# Minibinder edits against the putative ribosomal N-acetyltransferase YdaF

The starting design was an 82-residue minibinder that lay against YdaF mainly through its third helix, with support from its first helix and C-terminal tail. All structures and outcomes here were computed with a structural model and, though plausible, remain untested predictions.

Target sequence: MAAPEPDPDRAPGTGSTPGTPGTTADTDDNPGSAPDTTPGPEPLTVPSMSAGPDFVLRPWEMSDLPLIREASLDPYIPLITTIPAPYSEAAAEAFVRRQWERAATGAGYPFAIVRSRDRRPVGAIGLWLRELPEGRASLGYWLTDLARGQGVARAALRTVTGWALRDLGVPRLQLYIEPWNTASARIAEDIGFRREGLLRGWQQVGDERRDMAVYALLNSDGPADGRAVTAH

Starting binder: DDDLSDLWRTALRAFYRWARNNREDYRRELERMLDRFEEALRRSGGDDSRRWAIRLNLIRNMVRYYDDLRNGRFRDDDEDRR

Predicted starting complex, target first:
């Protein structure tokens, strides 16, 4: 009965293999130029955040390889992520380093979802920033099979949503959810996302193009309605 | 406060303008606006200074990220959500 809870959202990536022939920098970086007094930005810091009393969101670690192995055996997760299938330790280590690189380069905030009581990683959630120049960011998550149905996705999604809207000030958050995935849709709606439509043939999943329902939450939608009941 | 908010809106307009059209003069204007905001932030000492600093760093990271992406310095794959 319970279907695996897929990652309902994806970064709106049209990621492409670098095809640029240029190793030539267009920039005049001669040592005789005026010293650059502006240091480069600090890499994005992926915070550790409590997700209710039972979970923590944190940066990926090499100790998370068993989570990647577990995910690699799921019939759905590798079709909607870059989790290696079949599993190899080298491919899993490369996956973790890629998560570090994505934060370091500004592509997004990848989190491992960790159960507090035994510190076991049980899934992942990410905030992806490719569309931030248009004022929007997207979310995506996945849970291992044994972690489903235990409130993990709700805790993680609520936490990242609140942080992105309040602390980062993102104007609009998006989720993409396959129509069959009613559990993810319910969680998103409970948190305050609204369904805005269906994008037909939106995403490649395995050998198929899949439709995606779009769910969005605006910073302007805010908790003002709920907060009117709660004292400050 | 209002001065920081105004400067921030100006910086964001410059960011969106540069993001829509990858022109070097727009990039330089954006960097000037971000520097101006950063200086005002250092002087303010306001209650929200930590959040403003996080947001400033986010936008500076996005400028670097998009600059690198547009110049082919790395591939932006949809890693965790195909």
């Amino acid at each position: 009965m319970a279907a695996p809870e897929p990652d309902p959202d994806r970064a709106p990536g049209t990621g492409s293999t670098p095809g640029t022939p240029g190793t030539t920098a267009d920039t005049d970086d001669n040592p005789g130029s005026a010293p650059d007094t502006t240091p480069g930005p600090e890499p994005l810091t992926v915070p550790s955040m409590s997700a209710g009393p039972d979970f923590v969101l944190r940066p990926w670690e090499m100790s998370d390889l068993p989570l990647i192995r577990e995910a690699s055996l799921d019939p759905y997760i590798p079709l909607i992520t870059t989790i290696p299938a079949p599993y190899s330790e080298a491919a899993a280590e490369a996956f973790v380093r890629r998560q570090w690189e994505r934060a370091a380069t500004g592509a997004g905030y990848p989190f491992a979802i960790v159960r507090s009581r035994d510190r076991r990683p049980v899934g992942a959630i990410g905030l992806w920033l490719r569309e931030l120049p248009e004022g929007r960011a997207s979310l995506g998550y996945w849970l291992t099979d044994l972690a489903r149905g235990q409130g993990v996705a709700r805790a993680a999604l609520r936490t990242v949503t609140g942080w992105a809207l309040r602390d980062l000030g993102v104007p609009r958050l998006q989720l993409y959810i396959e129509p069959w995935n009613t559990a993810s849709a319910r969680i998103a709606e409970d948190i305050g996302f609204r369904r805005e439509g269906l994008l037909r043939g939106w995403q490649q999943v395995g050998d198929e193009r899949r439709d995606m329902a779009v769910y969005a939450l605006l910073n302007s939608d805010g908790p003002a309605d709920g907060r009117a009941v709660t004292a400050h | 406060d209002d001065d920081l908010s105004d400067l921030w809106r100006t910086a964001l307009r410059a960011f969106y303008r540069w993001a829509r059209n990858n022109r070097e003069d727009y990039r330089r204007e954006l960097e000037r606006m971000l520097d101006r905001f950063e200086e005002a932030l250092r002087r303010s000492g306001g209650d929200d200074s930590r959040r403003w600093a996080i947001r400033l760093n986010l936008i500076r990271n996005m400028v670097r990220y998009y600059d690198d992406l547009r110049n082919g310095r790395f591939r932006d794959d949809d890693e965790d959500r195909r």

On binder helix 3, R51 and R55 met target R166 and D167, while L58 and M62 rested among target leucines L129, L132 and L168. Binder N57 and N61 hydrogen-bonded to the backbone of target E42, and helix 1 covered target P133. Below, residues belong to the binder unless marked as the target's.

1. Y66Q improved the modelled interface and became the working design. Glutamine kept tyrosine's hydrogen bond to the target R130 backbone and its contact with target P133, so the ring appeared unnecessary. The binder shifted and Y16 reached target G135, but the contacts did not clearly explain the gain.

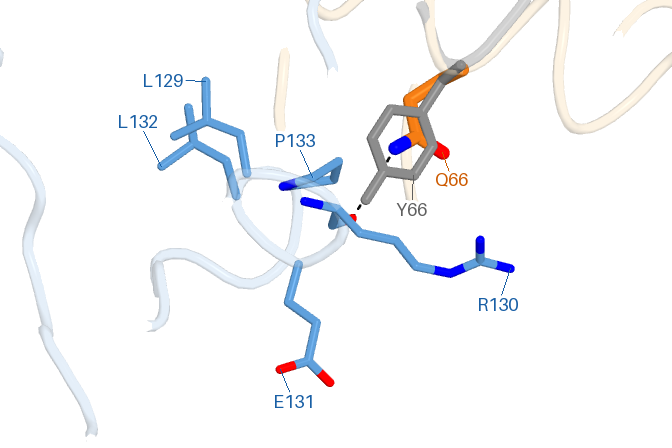
Y66Q beside target R130 and P133, with the old side chain gray, the new one orange and target residues blue. Here and below, any dashes link polar atoms that lie close in one sampled model; the text counts only contacts that most of the models share.

2. R81D left the binder about as likely to bind, by the model, and was not kept. This tail arginine had no stable partner, whereas aspartate, in a shifted pose, hydrogen-bonded to target T82 and formed a salt bridge with target R102. Those additions brought no evident benefit.

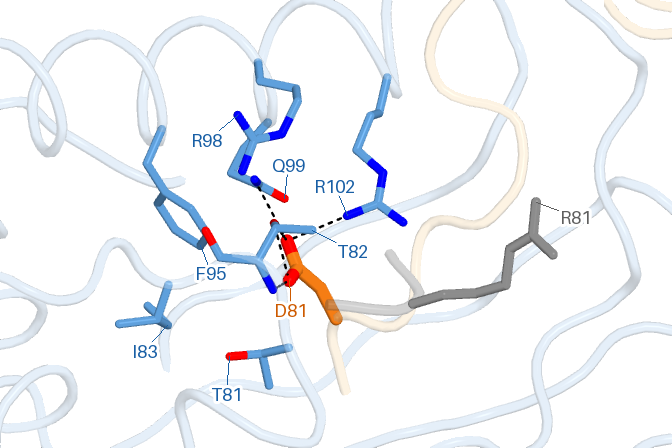
R81D near target T82 and R102, with the old binder overlaid on the new pose.

3. With Y65F and R81D together, the modelled interface deteriorated sharply, leaving no reliable pose. Y65, on helix 3, had lain against target G106, A107 and R130. Since R81D alone was neutral, losing the tyrosine hydroxyl was the likelier cause, alone or in combination.

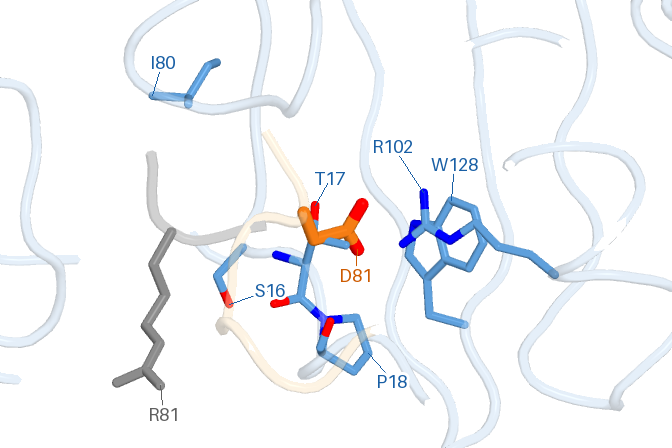
R81D overlaid on the earlier pose, near target T17, R102 and W128.

4. L58M, R75P and D80S made binding more likely, by the model, and all were carried forward. Methionine kept leucine's contacts with target L132 and L168 and also reached target L129, perhaps because a flexible chain suited this hydrophobic patch. In the tail, P75 lost a backbone hydrogen bond to target G22, while the S80 backbone gained one to target T20. No single edit could be credited.

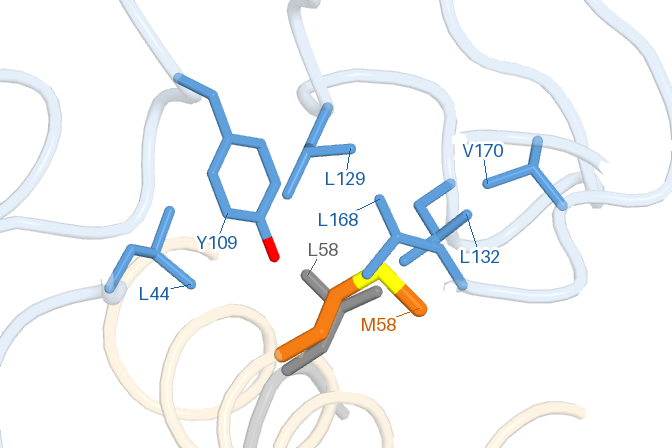
L58M among target L129, L132 and L168.

5. N61D made the binder far less likely to bind, by the model, which could no longer place it confidently. N61 had touched target L44 and G106 and hydrogen-bonded to the target E42 backbone. Aspartate lacks the amide donor and would probably have set a negative charge against a backbone carbonyl.

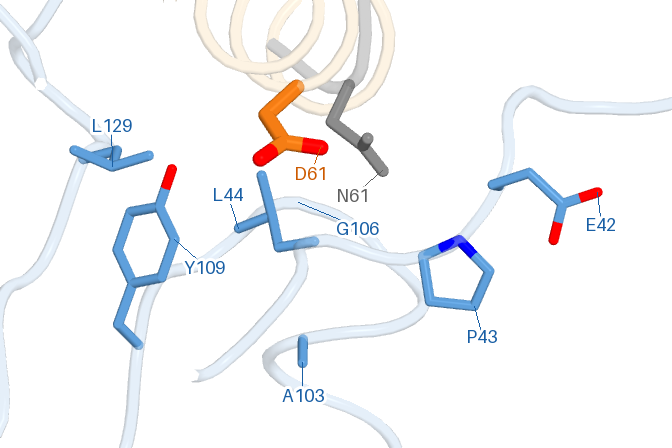
N61D overlaid on the earlier pose, near target E42, L44 and G106.

6. After E79K, the modelled interface was no better or worse, and the working design stood. The pose moved, but neither side chain held on to the target, which may explain why reversing this tail charge mattered little.

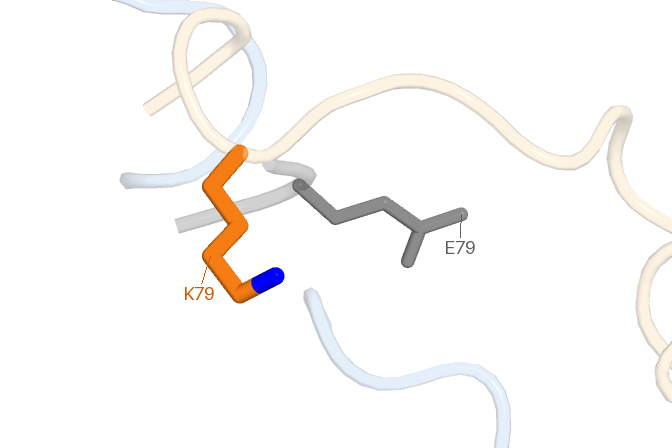
E79K with the old binder overlaid on the new pose and no target residue close enough to draw.

7. The variant combining R51D, N61M and R82Q was much less likely to bind, by the model, and its placement was uncertain. R51D put an acid where arginine had paired with target D167, and N61M removed the amide that bonded to the target E42 backbone. Either could have done the damage, whereas R82 had only grazed the target.

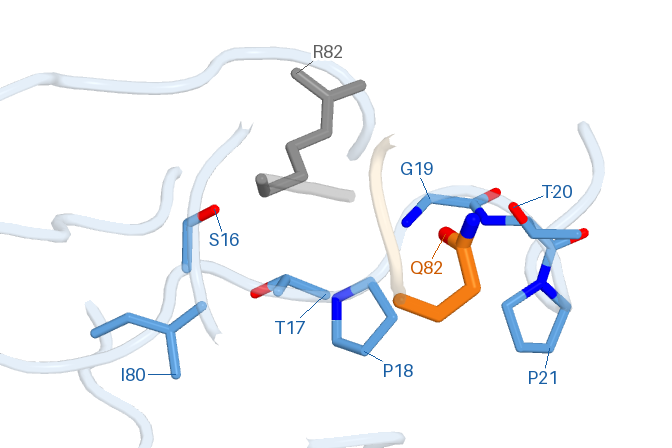
R82Q overlaid on the earlier pose, near target S16, T17 and I80.

8. M58W caused a large deterioration of the modelled interface, and no dependable pose emerged. Methionine had fitted among target L129, L132 and L168, where a rigid indole was probably too bulky.

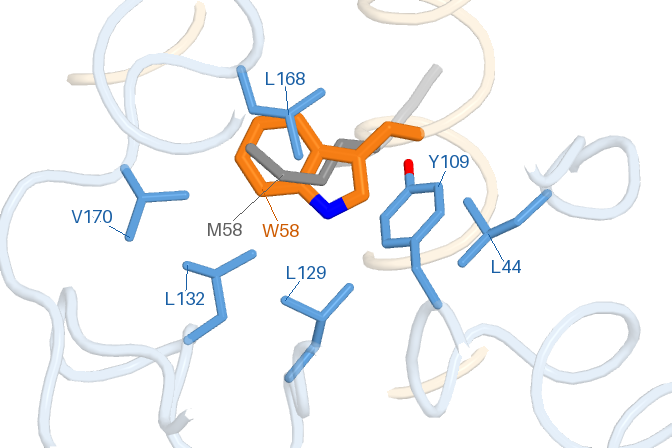
M58W among target Y109, L129, L132 and L168.

9. Pairing R51K with E79R made binding far less likely, by the model, with no trustworthy pose. R51 had formed a salt bridge with target D167, while E79 had no lasting contact. The neutral result for E79K cast suspicion on lysine's shorter reach at position 51, but neither edit was tested alone.

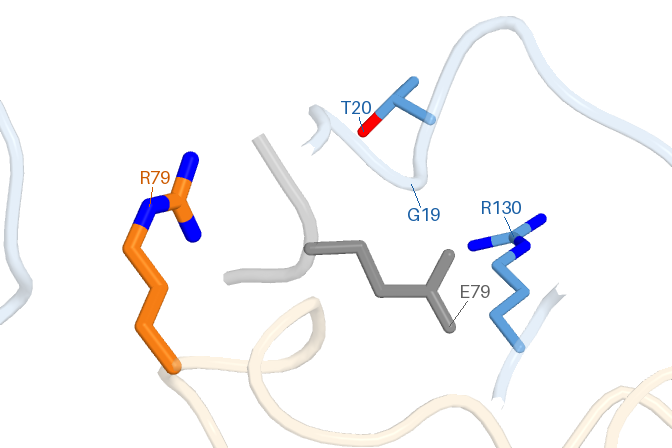
E79R overlaid on the earlier pose, near target G19, T20 and R130.

10. With M62A, the modelled interface improved, and the edit joined the working design. Methionine had pressed against target L129, L132 and P133, whereas alanine only brushed target L132. The smaller side chain may have let the helices settle differently, since F15 now reached target L132 and R64 reached target T105.

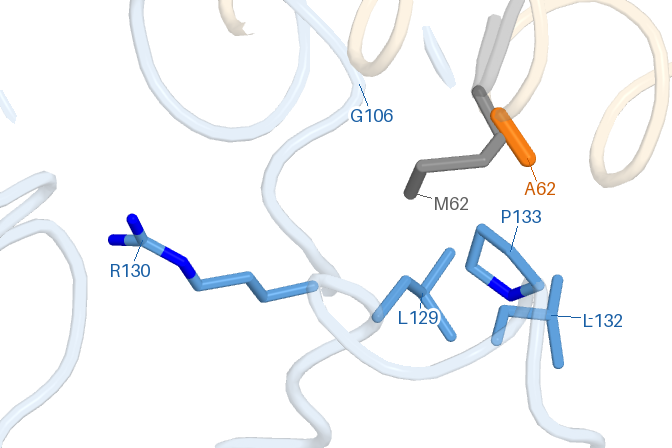
M62A beside target L129, L132 and P133.

11. Y16E, E31F and R51D left the binder less likely to bind, by the model, and were dropped. E16 kept target P133 but lost target G135, and position 31, on helix 2, gave up a marginal contact with target D36. The salt bridge from position 51 to target D167 disappeared, and I54 came away from target D167 and L168. Charge repulsion there was a plausible cause, though not an isolated one.

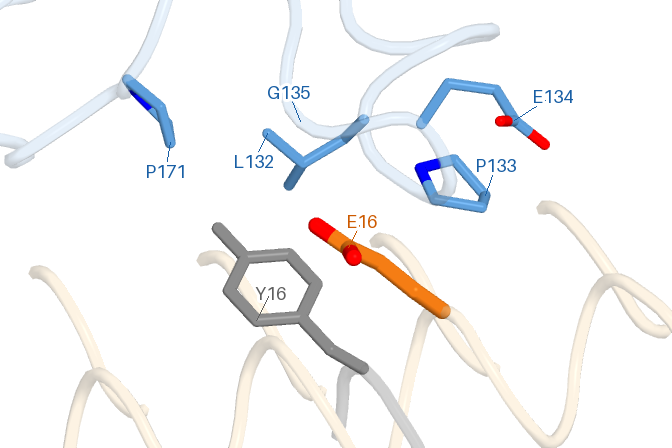
Y16E near target P133, E134 and G135.

12. Under R55Y, Q66M and R81S, the modelled interface deteriorated severely, and the binder could not be positioned reliably. R55 had hydrogen-bonded to the backbone of target R166 and D167, and Q66 to that of target R130. Disrupting these bonds probably mattered more than replacing the unengaged R81.

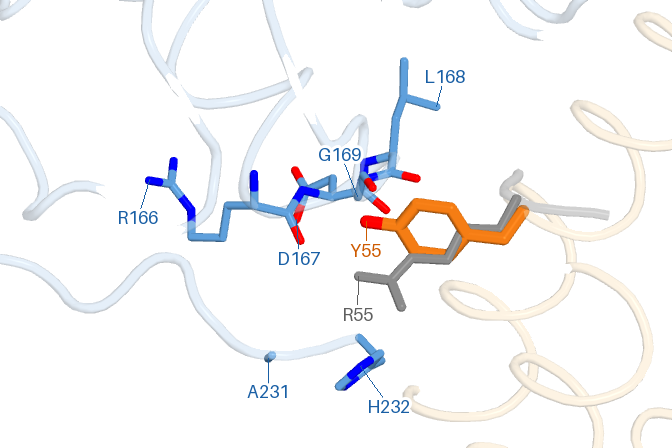
R55Y overlaid on the earlier pose, near target R166, D167 and L168.

13. R9T, F74L and R82N gave a variant more likely to bind, by the model, and it became the working design. Position 9, on helix 1, had no firm contact before or after, and position 74 moved from target P21 to target T105. Unlike the unattached arginine, N82 hydrogen-bonded to target W128 and touched target G140. A better-seated tail may have accounted for the shared gain.

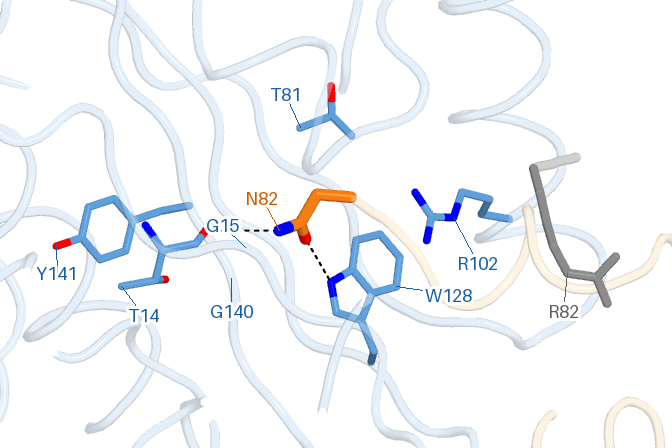
R82N near target W128 and G140, with the old binder overlaid on the new pose.

14. L69I, E79D and N82L made little difference to the predicted likelihood of binding and were not retained. Position 69 still touched target R130, and the D79 backbone bonded to target R102. L82 traded the hydrogen bond to target W128 for broader packing, including target Y141 and W142, and backbone bonding to target T82. Q66 meanwhile lost its bond to target R130, so gains and losses may have cancelled.

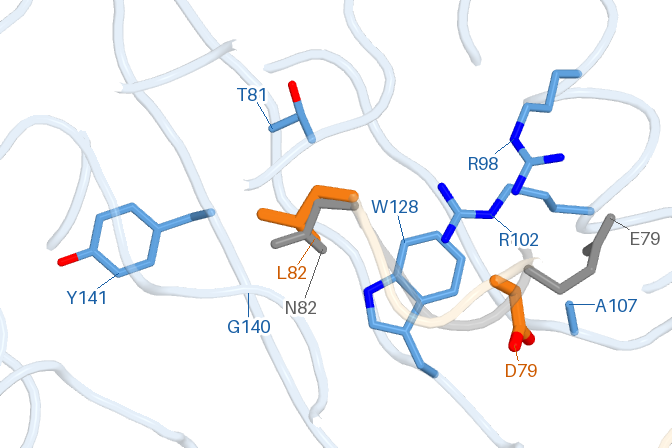
N82L and E79D near target R102, W128, G140 and Y141.

15. Y16G with E79G improved the modelled interface, and both entered the working design. G16 gave up most of tyrosine's contact with target P133 and G135, but helix 1 engaged elsewhere: W8 bonded to the target G169 backbone, L12 met target P171, and R20 formed a salt bridge with target E134. Position 79 went from skimming target R102 to bonding with it through the binder backbone. Removing bulk at either site may have allowed a closer fit.

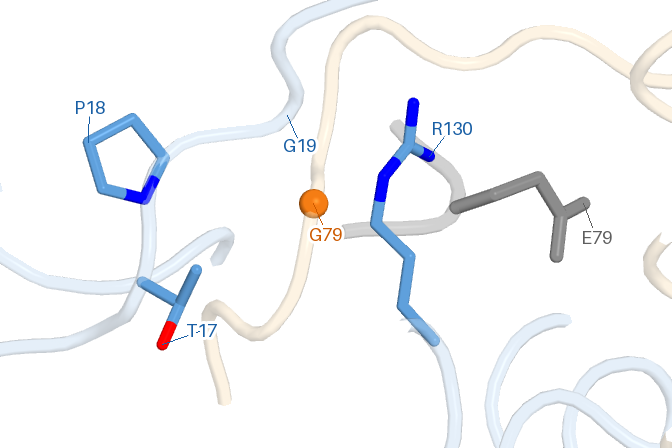
E79G near target T17, P18 and R130, with the old binder overlaid on the new pose.

16. With F15L, the modelled interface held level, so phenylalanine stayed. Both side chains lay against target L132 and P133, suggesting that hydrophobic contact was enough at this helix 1 site without an aromatic ring.

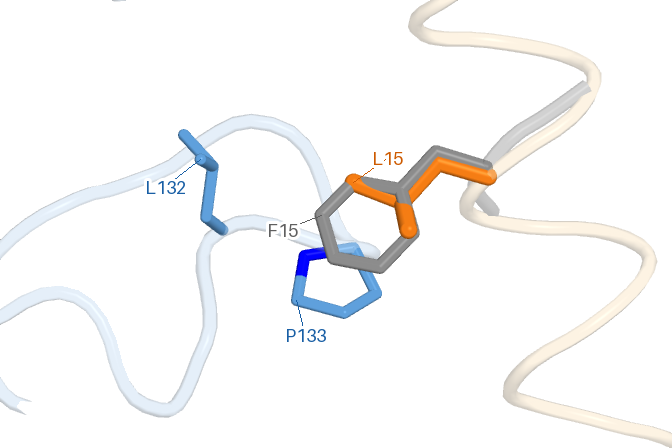
F15L beside target L132 and P133.

17. N57Q made binding neither more nor less likely, by the model, and was not adopted. Asparagine had bonded to the backbone of target E42 and P43, and the longer glutamine reached target P43 and T45 instead. This target loop seemed to accept either amide.

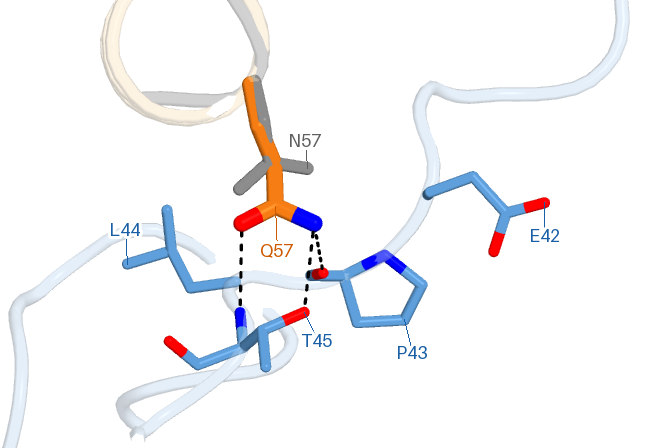
N57Q along target E42, P43, L44 and T45.

The best design overall was variant 15, which was far more likely to bind than the start, by the model, and had a confidently predicted interface. It carried R9T, Y16G, L58M, M62A, Y66Q, F74L, R75P, E79G, D80S and R82N.

Final binder: DDDLSDLWTTALRAFGRWARNNREDYRRELERMLDRFEEALRRSGGDDSRRWAIRLNMIRNAVRYQDDLRNGRLPDDDGSRN

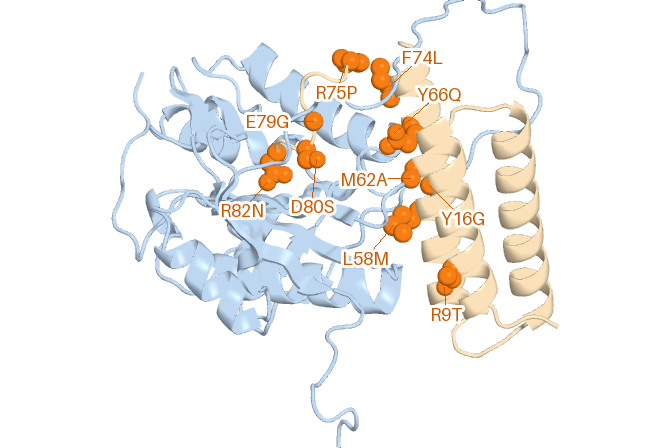
The final complex, with the target pale blue, the binder pale orange and side chains that differ from the start as orange spheres.

Against this target, the predictions favored an interface carried by helix 3, with a hydrophobic center flanked by hydrogen bonds to the target backbone. That meant a medium-sized aliphatic side chain such as methionine at 58, facing target L129, L132 and L168, and a small one at 62. Around them sat amides at 57, 61 and 66, tyrosine at 65, and arginines at 51 and 55 near target D167, though the evidence for 51, 55 and 65 came only from combined edits. Support came from a hydrophobic residue at 15 over target L132 and P133 and, again from combined edits, glycines at 16 and 79 and a tail reaching target R102 and W128. The predictions disfavored aspartate at 61, tryptophan at 58, and combinations that replaced R51, R55 or Y65, and they did not reliably reward extra tail contacts.